# Fitting a minibinder to the sheet of ribosomal protein uS11

An exposed beta sheet gives a binder a mixed surface to match. On bacterial small ribosomal subunit protein uS11, aromatic and aliphatic side chains lie among polar and charged ones, beside a loop that offers backbone groups for hydrogen bonding. The problem is to cover the greasy parts without leaving buried polar groups short of partners.

The target sequence: MARRPRTRRRDRGQVPVGKAYIQSTFNNTIVTLTDPTGNAVAWGSSGTAGFTGSRKSTAFAAQRAGEEAAKKAMEQGMRQVDVYLRGPGAGREAAVRALQSLVYLSRV

The starting binder, 73 residues long: PAPPEEKYELQLAAQEIVVELEAKERITPADVARLKRAIQRIADGAGMTVEQQIAKYPIFKAAHIAVIERGEQ

In silico complex, binder last:
Amino acid sequence: MARRPRTRRRDRGQVPVGKAYIQSTFNNTIVTLTDPTGNAVAWGSSGTAGFTGSRKSTAFAAQRAGEEAAKKAMEQGMRQVDVYLRGPGAGREAAVRALQSLVYLSRV
Amino acid sequence: PAPPEEKYELQLAAQEIVVELEAKERITPADVARLKRAIQRIADGAGMTVEQQIAKYPIFKAAHIAVIERGEQ
Repeated sequence: MARRPRTRRRDRGQVPVGKAYIQSTFNNTIVTLTDPTGNAVAWGSSGTAGFTGSRKSTAFAAQRAGEEAAKKAMEQGMRQVDVYLRGPGAGREAAVRALQSLVYLSRV
Repeated sequence: PAPPEEKYELQLAAQEIVVELEAKERITPADVARLKRAIQRIADGAGMTVEQQIAKYPIFKAAHIAVIERGEQ
């Protein structure tokens, strides 16, 4: 039975540690996950969450944005992020909680 | 090149435009011009061409190309 190397080869081009930027405004919450140099790896927004009859800035919409971004980043091997919060929107904490459920967070 | 925080600001502005335009049924020439300007600002801040910028940020690639190509036809 042939033995295949299973070391860092699968992580080529992956960034297990990166940054999570959460921009929450009155109109939208956008979650962007980047590598350490600022290149976006994945993102999600409350605008794409599909809400009707509700405000896009709601905590639930922000939670959806964070979950979408985190799932895509985890597919690329991201396991830990430093979180940067911006804006006055009500969805910041919900987006942070969504990220915590999927990746390990470190606050900056 | 721009610092990471400034790169993020420019990327965010373009992301908001992409989200807006993906929801529209029809893309106008003004919409294309707005997106091209946002991408140009990102490229300028990074010290690269627009083509290099689009290739480097794969999460924009499909949406940027589809929107720009539809508007230029």

All structures and binding effects here are computed, not measured, and may be mistaken.

The binder's first helix makes most of the starting contacts, with help from its loop residue Y57 and from I59 in its fourth helix. Each mutant is made from, and compared with, the working design, meaning the best design so far.

## E16->L

Q: Binder E16, in the first helix, only grazes target I30. Is E16->L likely to make the binder stickier toward the target?

A: No, predicted binding is about unchanged, and the replacement is not kept. Leucine does settle against I30, but the added nonpolar contact seems to be worth little here.

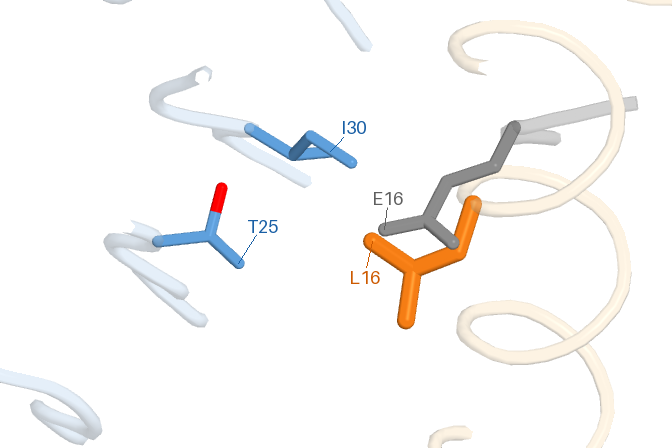
E16->L near target T25 and I30, with the old side chain gray, the new one orange and target residues blue. Dashes in these pictures mark polar contacts in a single prediction; the description keeps to bonds found in a majority of the models.

## L12->F

Q: Binder L12, in the first helix, rests against target Q23 and I30. Which direction does the predicted affinity move with L12->F?

A: Downward, so L12 stays. The mutant has no reliable placement on the target. A rigid aromatic ring may be too bulky for the space between helix and sheet.

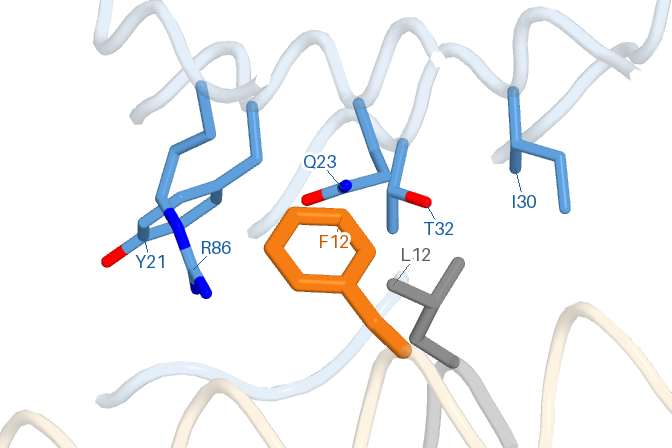
L12->F laid onto the working design's pose, with target Y21, Q23, I30, T32 and R86.

## K7->E, E9->I and V19->R

Q: Along the first helix, binder K7 hydrogen-bonds to the backbone of target T37, E9 forms a salt bridge with target R86, and V19 brushes target S45. How do K7->E, E9->I and V19->R together affect recognition of the target?

A: Recognition is predicted to suffer, and none is kept. The binding arrangement becomes uncertain. Isoleucine cannot form the salt bridge, which is one plausible cost, but the three effects cannot be separated.

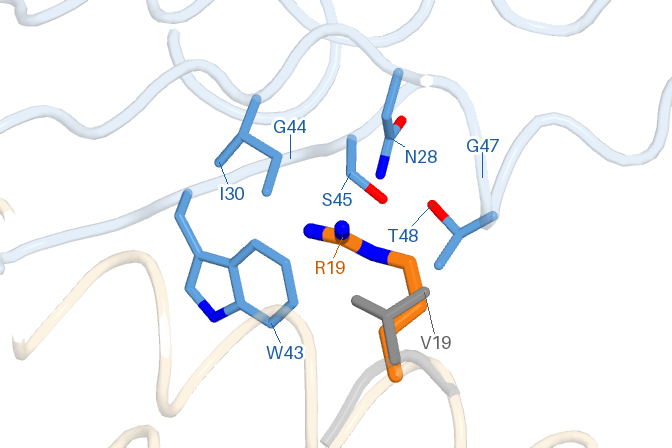
V19->R laid onto the working design's pose, near target N28, I30, W43 and S45.

## Q15->N, V19->T and K56->E

Q: Binder Q15, in the first helix, hydrogen-bonds to target T32 and lies against target W43. Binder V19 skims target S45, while K56, in the third helix, has no lasting contact. Are Q15->N, V19->T and K56->E likely to make the binder stickier?

A: No, it is likely less sticky, and all three are dropped. No dependable complex emerges. The shorter asparagine may fail to reach T32, though either other replacement could contribute.

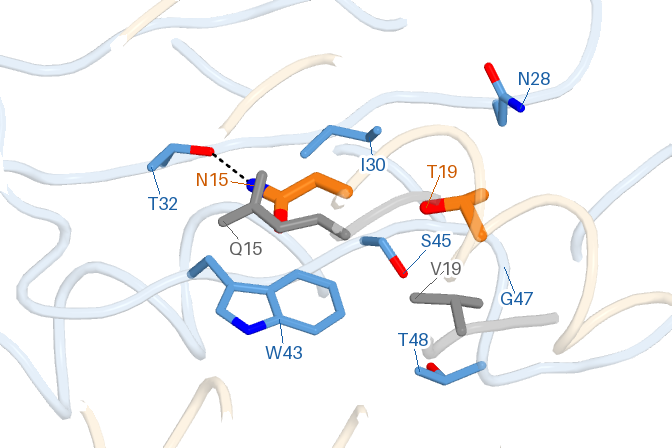
V19->T and Q15->N near target I30, T32, W43 and S45.

## E9->W

Q: Binder E9 pairs its negative charge with target R86. Which way does the expected affinity move with E9->W?

A: Downward, so E9 remains. The mutant's position on the target is unclear. Tryptophan can stack against arginine, but here that is probably a poor exchange for a salt bridge.

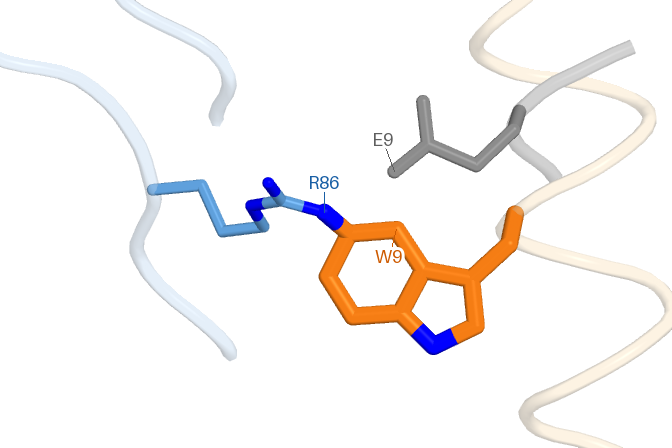
E9->W beside target R86.

## Y8->N

Q: Binder Y8, in the first helix, leans on target Y21. Could you help me understand the effect of Y8->N on recognition?

A: Modelled recognition suffers, and Y8 is retained. No trustworthy set of contacts is available, but a small amide presumably cannot cover Y21 as an aromatic ring does.

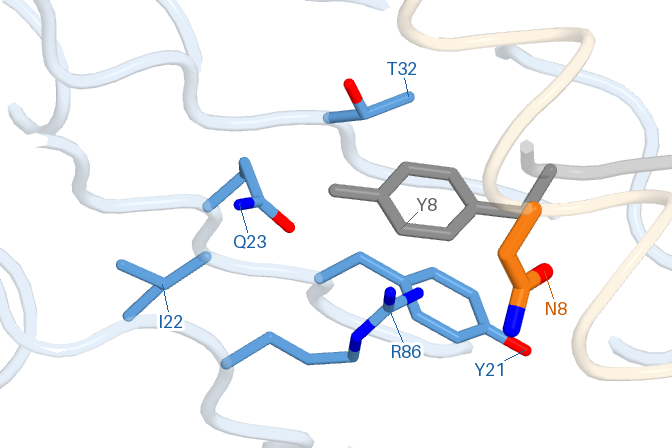
Y8->N laid onto the working design's pose, near target Y21, Q23, T32 and R86.

## Q11->K

Q: Binder Q11, in the first helix, hydrogen-bonds to the backbone of G38 in the target's loop. Is Q11->K likely to make the binder stickier?

A: No, likely less sticky, and the working design stands. The mutant finds no convincing fit. Lysine may lose the amide's hydrogen-bond geometry while bringing a charge against the loop.

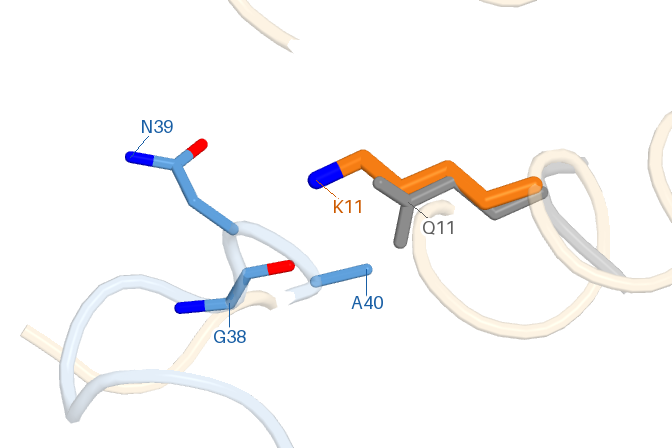
Q11->K laid onto the working design's pose, beside target G38, N39 and A40.

## L12->I

Q: Binder L12 contacts target Q23 and I30. In which direction does L12->I move the computed affinity?

A: Downward, so leucine stays. The binder can no longer be placed with confidence. Because the two side chains are isomers, shape is the likely issue: isoleucine branches nearer the backbone and also favors helices less.

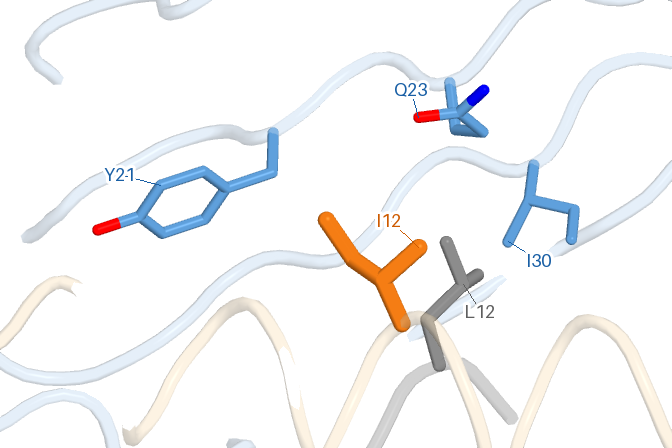
L12->I near target Y21, Q23 and I30.

## L12->R

Q: Binder L12 sits between polar Q23 and nonpolar I30 of the target. What does L12->R do to recognition?

A: Recognition is expected to suffer, and the replacement is discarded. No clear docking arrangement results. Taken with phenylalanine and isoleucine, this suggests a spot that suits leucine's particular shape, with arginine adding the cost of burying a charge.

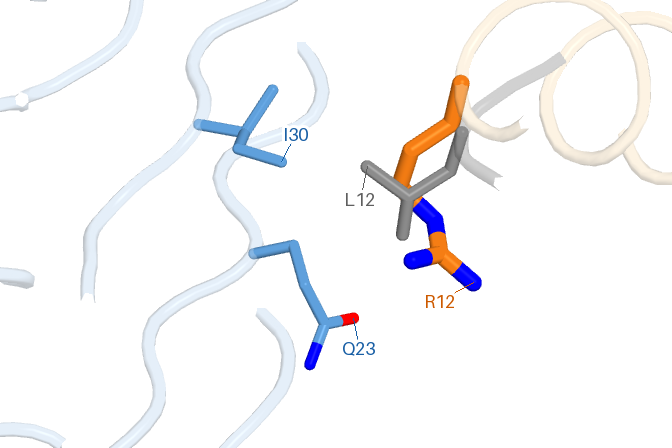
L12->R near target Q23 and I30.

## V19->I

Q: Binder V19 only just reaches target S45. Is V19->I likely to make the binder stickier?

A: Yes, likely stickier, and this mutant becomes the working design. I19 nestles against target I30, W43 and S45. Binder V18 also gains contact with target W43, and binder Y57 with target A40 and V41. One extra carbon probably fills a gap over the sheet and helps the binder seat more closely.

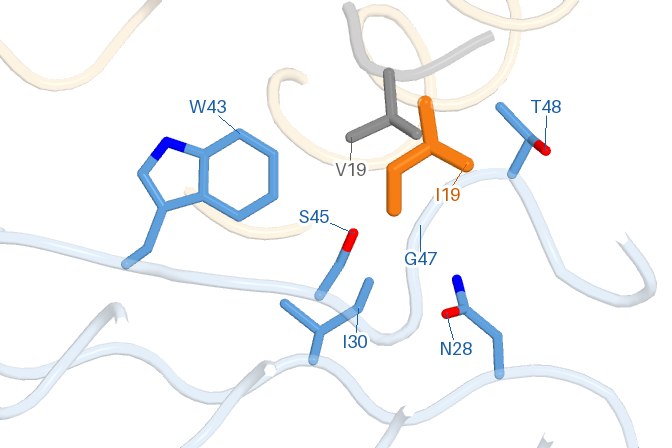
V19->I among target N28, I30, W43 and S45.

## E9->D

Q: Binder E9 still forms its salt bridge with target R86. Which direction does the predicted affinity move with E9->D?

A: Downward, so glutamate is kept. Aspartate preserves the bridge, but binder L12 loses its contact with target I30. Reaching R86 with a shorter side chain may pull the helix out of place, so length appears to matter as well as charge.

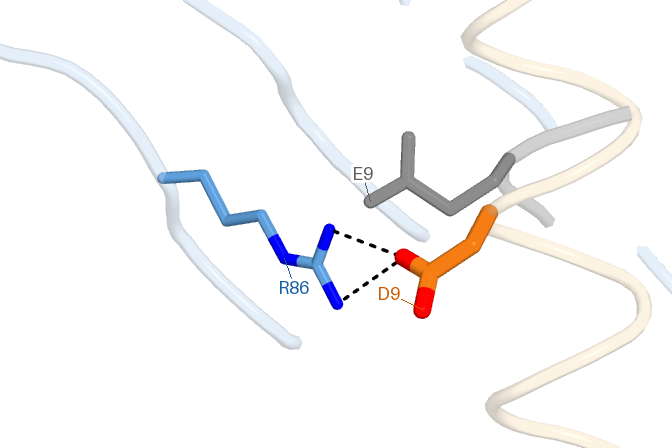
E9->D beside target R86.

## L12->I with I19 in place

Q: Binder L12 touches target Q23 and I30, and now shares I30 with binder I19. Can you explain how L12->I affects recognition in this setting?

A: Predicted recognition suffers greatly, and L12 stays. Again the mutant has no settled position. The added packing from I19 evidently does not make up for a change of shape at position 12.

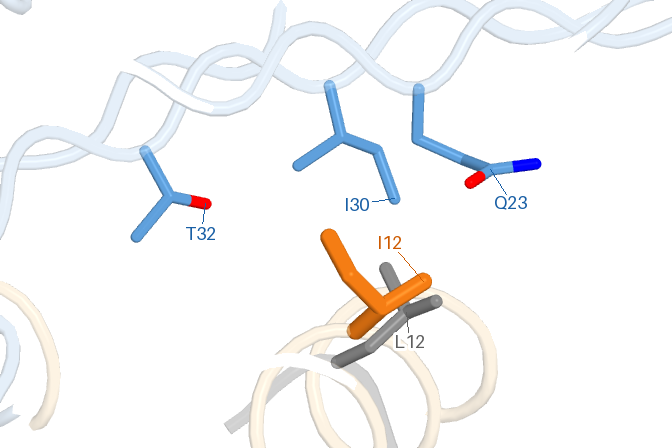
L12->I near target Q23, I30 and T32.

## Y8->S

Q: In the working design, binder Y8 lies against both Y21 and R86 of the target. Is Y8->S likely to make the binder stickier?

A: No, likely far less sticky, so tyrosine remains. The modelled complex is unreliable. Serine, like asparagine, is small and polar, which suggests that the broad face of the ring is what this position needs.

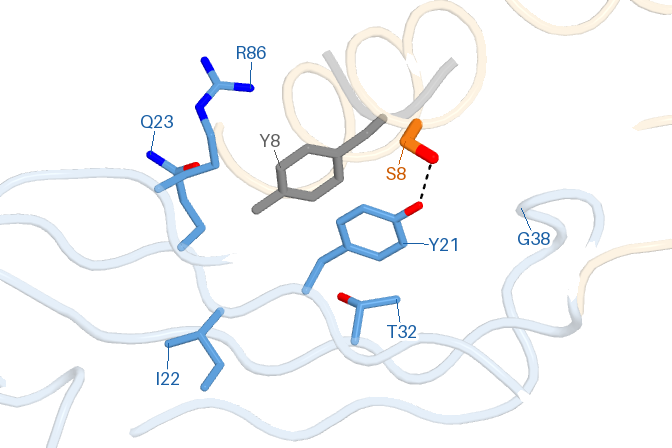
Y8->S near target Y21, Q23, T32, G38 and R86.

## Q15->W, E16->D and A46->G

Q: Binder Q15 engages target T32 and W43, binder E16 grazes target I30, and A46, in the binder's second helix, brushes target N39. Where does the expected affinity go with Q15->W, E16->D and A46->G?

A: Sharply downward, and none is carried forward. No credible placement is found. Tryptophan may crowd the sheet and forfeit the bond to T32, while aspartate and glycine tend to weaken helices, so no single replacement can be blamed.

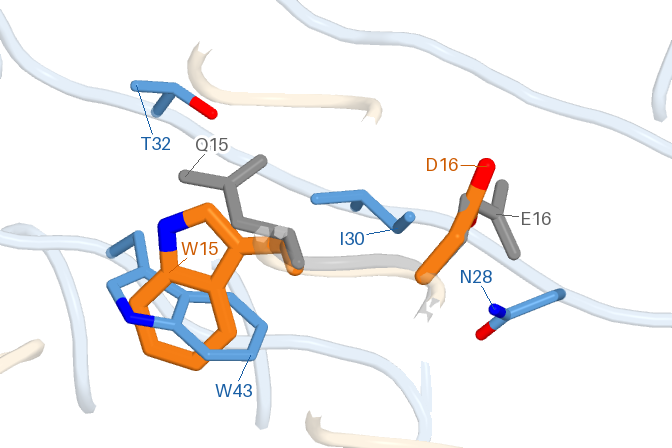
Q15->W and E16->D laid onto the working design's pose, with target N28, I30, T32 and W43.

## Q11->H, I59->T and A63->E

Q: Binder Q11 now rests on target A40. In the binder's fourth helix, I59 touches target A40 and V41 and hydrogen-bonds through its backbone to target W43, while A63 has no steady partner. What is the effect of Q11->H, I59->T and A63->E on recognition?

A: Recognition is predicted to improve, and all three join I19 in the working design. H11 lies against target N39 and A40 and hydrogen-bonds to the A40 backbone. E63 hydrogen-bonds to target W43 and forms a salt bridge with target K72, while T59 merely skims target K72 and Q76. Binder Y8 gains contact with target T32, and binder Y57 loses target A40. The new polar bonds plausibly outweigh the lost packing, but the credit belongs to the set.

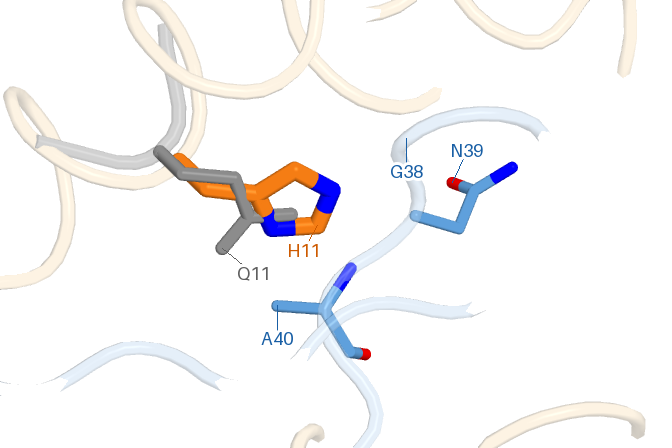
Q11->H beside target G38, N39 and A40.

## K7->E

Q: Binder K7 hydrogen-bonds to the backbone of target T37 and lies along target G38. Is K7->E likely to make the binder stickier?

A: No, likely much less sticky, so K7 stays. Glutamate touches target G38 and N39, but the bond to T37 is gone. A likely reason is that lysine can donate a hydrogen bond to a backbone carbonyl, whereas a carboxylate cannot.

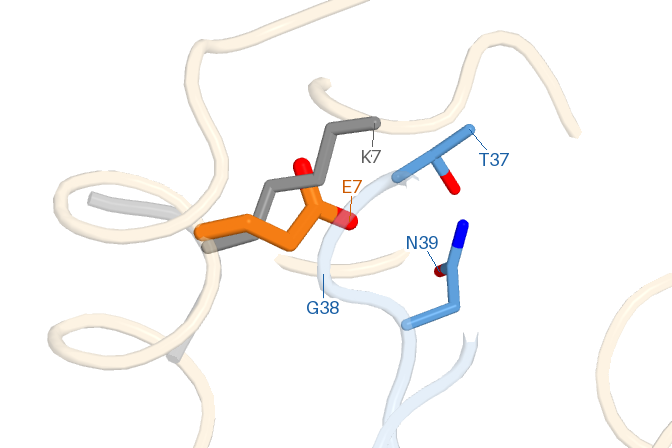
K7->E beside target T37, G38 and N39.

## K61->F

Q: Binder K61, in the fourth helix, makes no lasting contact with the target. Which direction does the computed affinity move with K61->F?

A: Strongly upward, and F61 enters the working design. It has no steady target contact either, so its own contacts do not explain the gain. Neighbouring binder F60 gains a backbone hydrogen bond to target W43, while binder Y8 loses target T32. Phenylalanine may act indirectly, by steadying or repositioning the fourth helix.

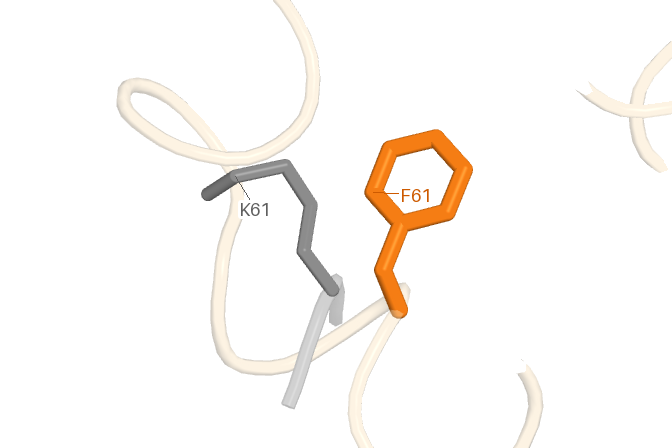
K61->F, with no target residue close enough to be drawn.

## The design with V19->I, Q11->H, I59->T, A63->E and K61->F

The best design overall carries these five replacements. It is predicted to bind far better than the start, and its interface is modelled with confidence.

Its sequence: PAPPEEKYELHLAAQEIVIELEAKERITPADVARLKRAIQRIADGAGMTVEQQIAKYPTFFAEHIAVIERGEQ

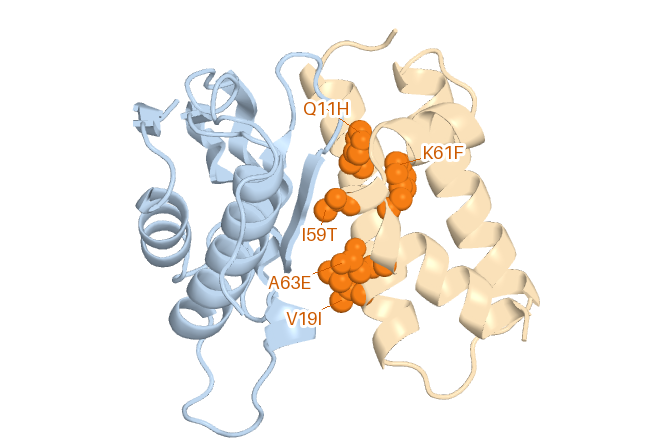
The whole final complex, with the target pale blue, the binder pale orange and side chains that differ from the start as orange spheres.

## What this target wants from a binder

The predictions favor a first helix closely fitted to the sheet. That means an aromatic ring at binder position 8 against target Y21 and R86, leucine at 12 against target Q23 and I30, and isoleucine at 19 across target I30, W43 and S45. Around these, they favor lysine at 7 to bond with the target's loop backbone and glutamate at 9 to reach target R86. Binder Q15 links target T32 and W43, though it is never replaced alone.

Target W43 also gathers binder V18, F60, E63 and H64, while binder Q53 and Y57 hydrogen-bond to target N39. Binder H11, T59 and E63 are favored as a group, and phenylalanine at 61 is favored despite having no steady contact of its own.

The predictions argue against small polar residues at binder position 8, a bulkier, charged or differently branched residue at 12, a shortened or missing acid at 9, glutamate at 7 and lysine at 11.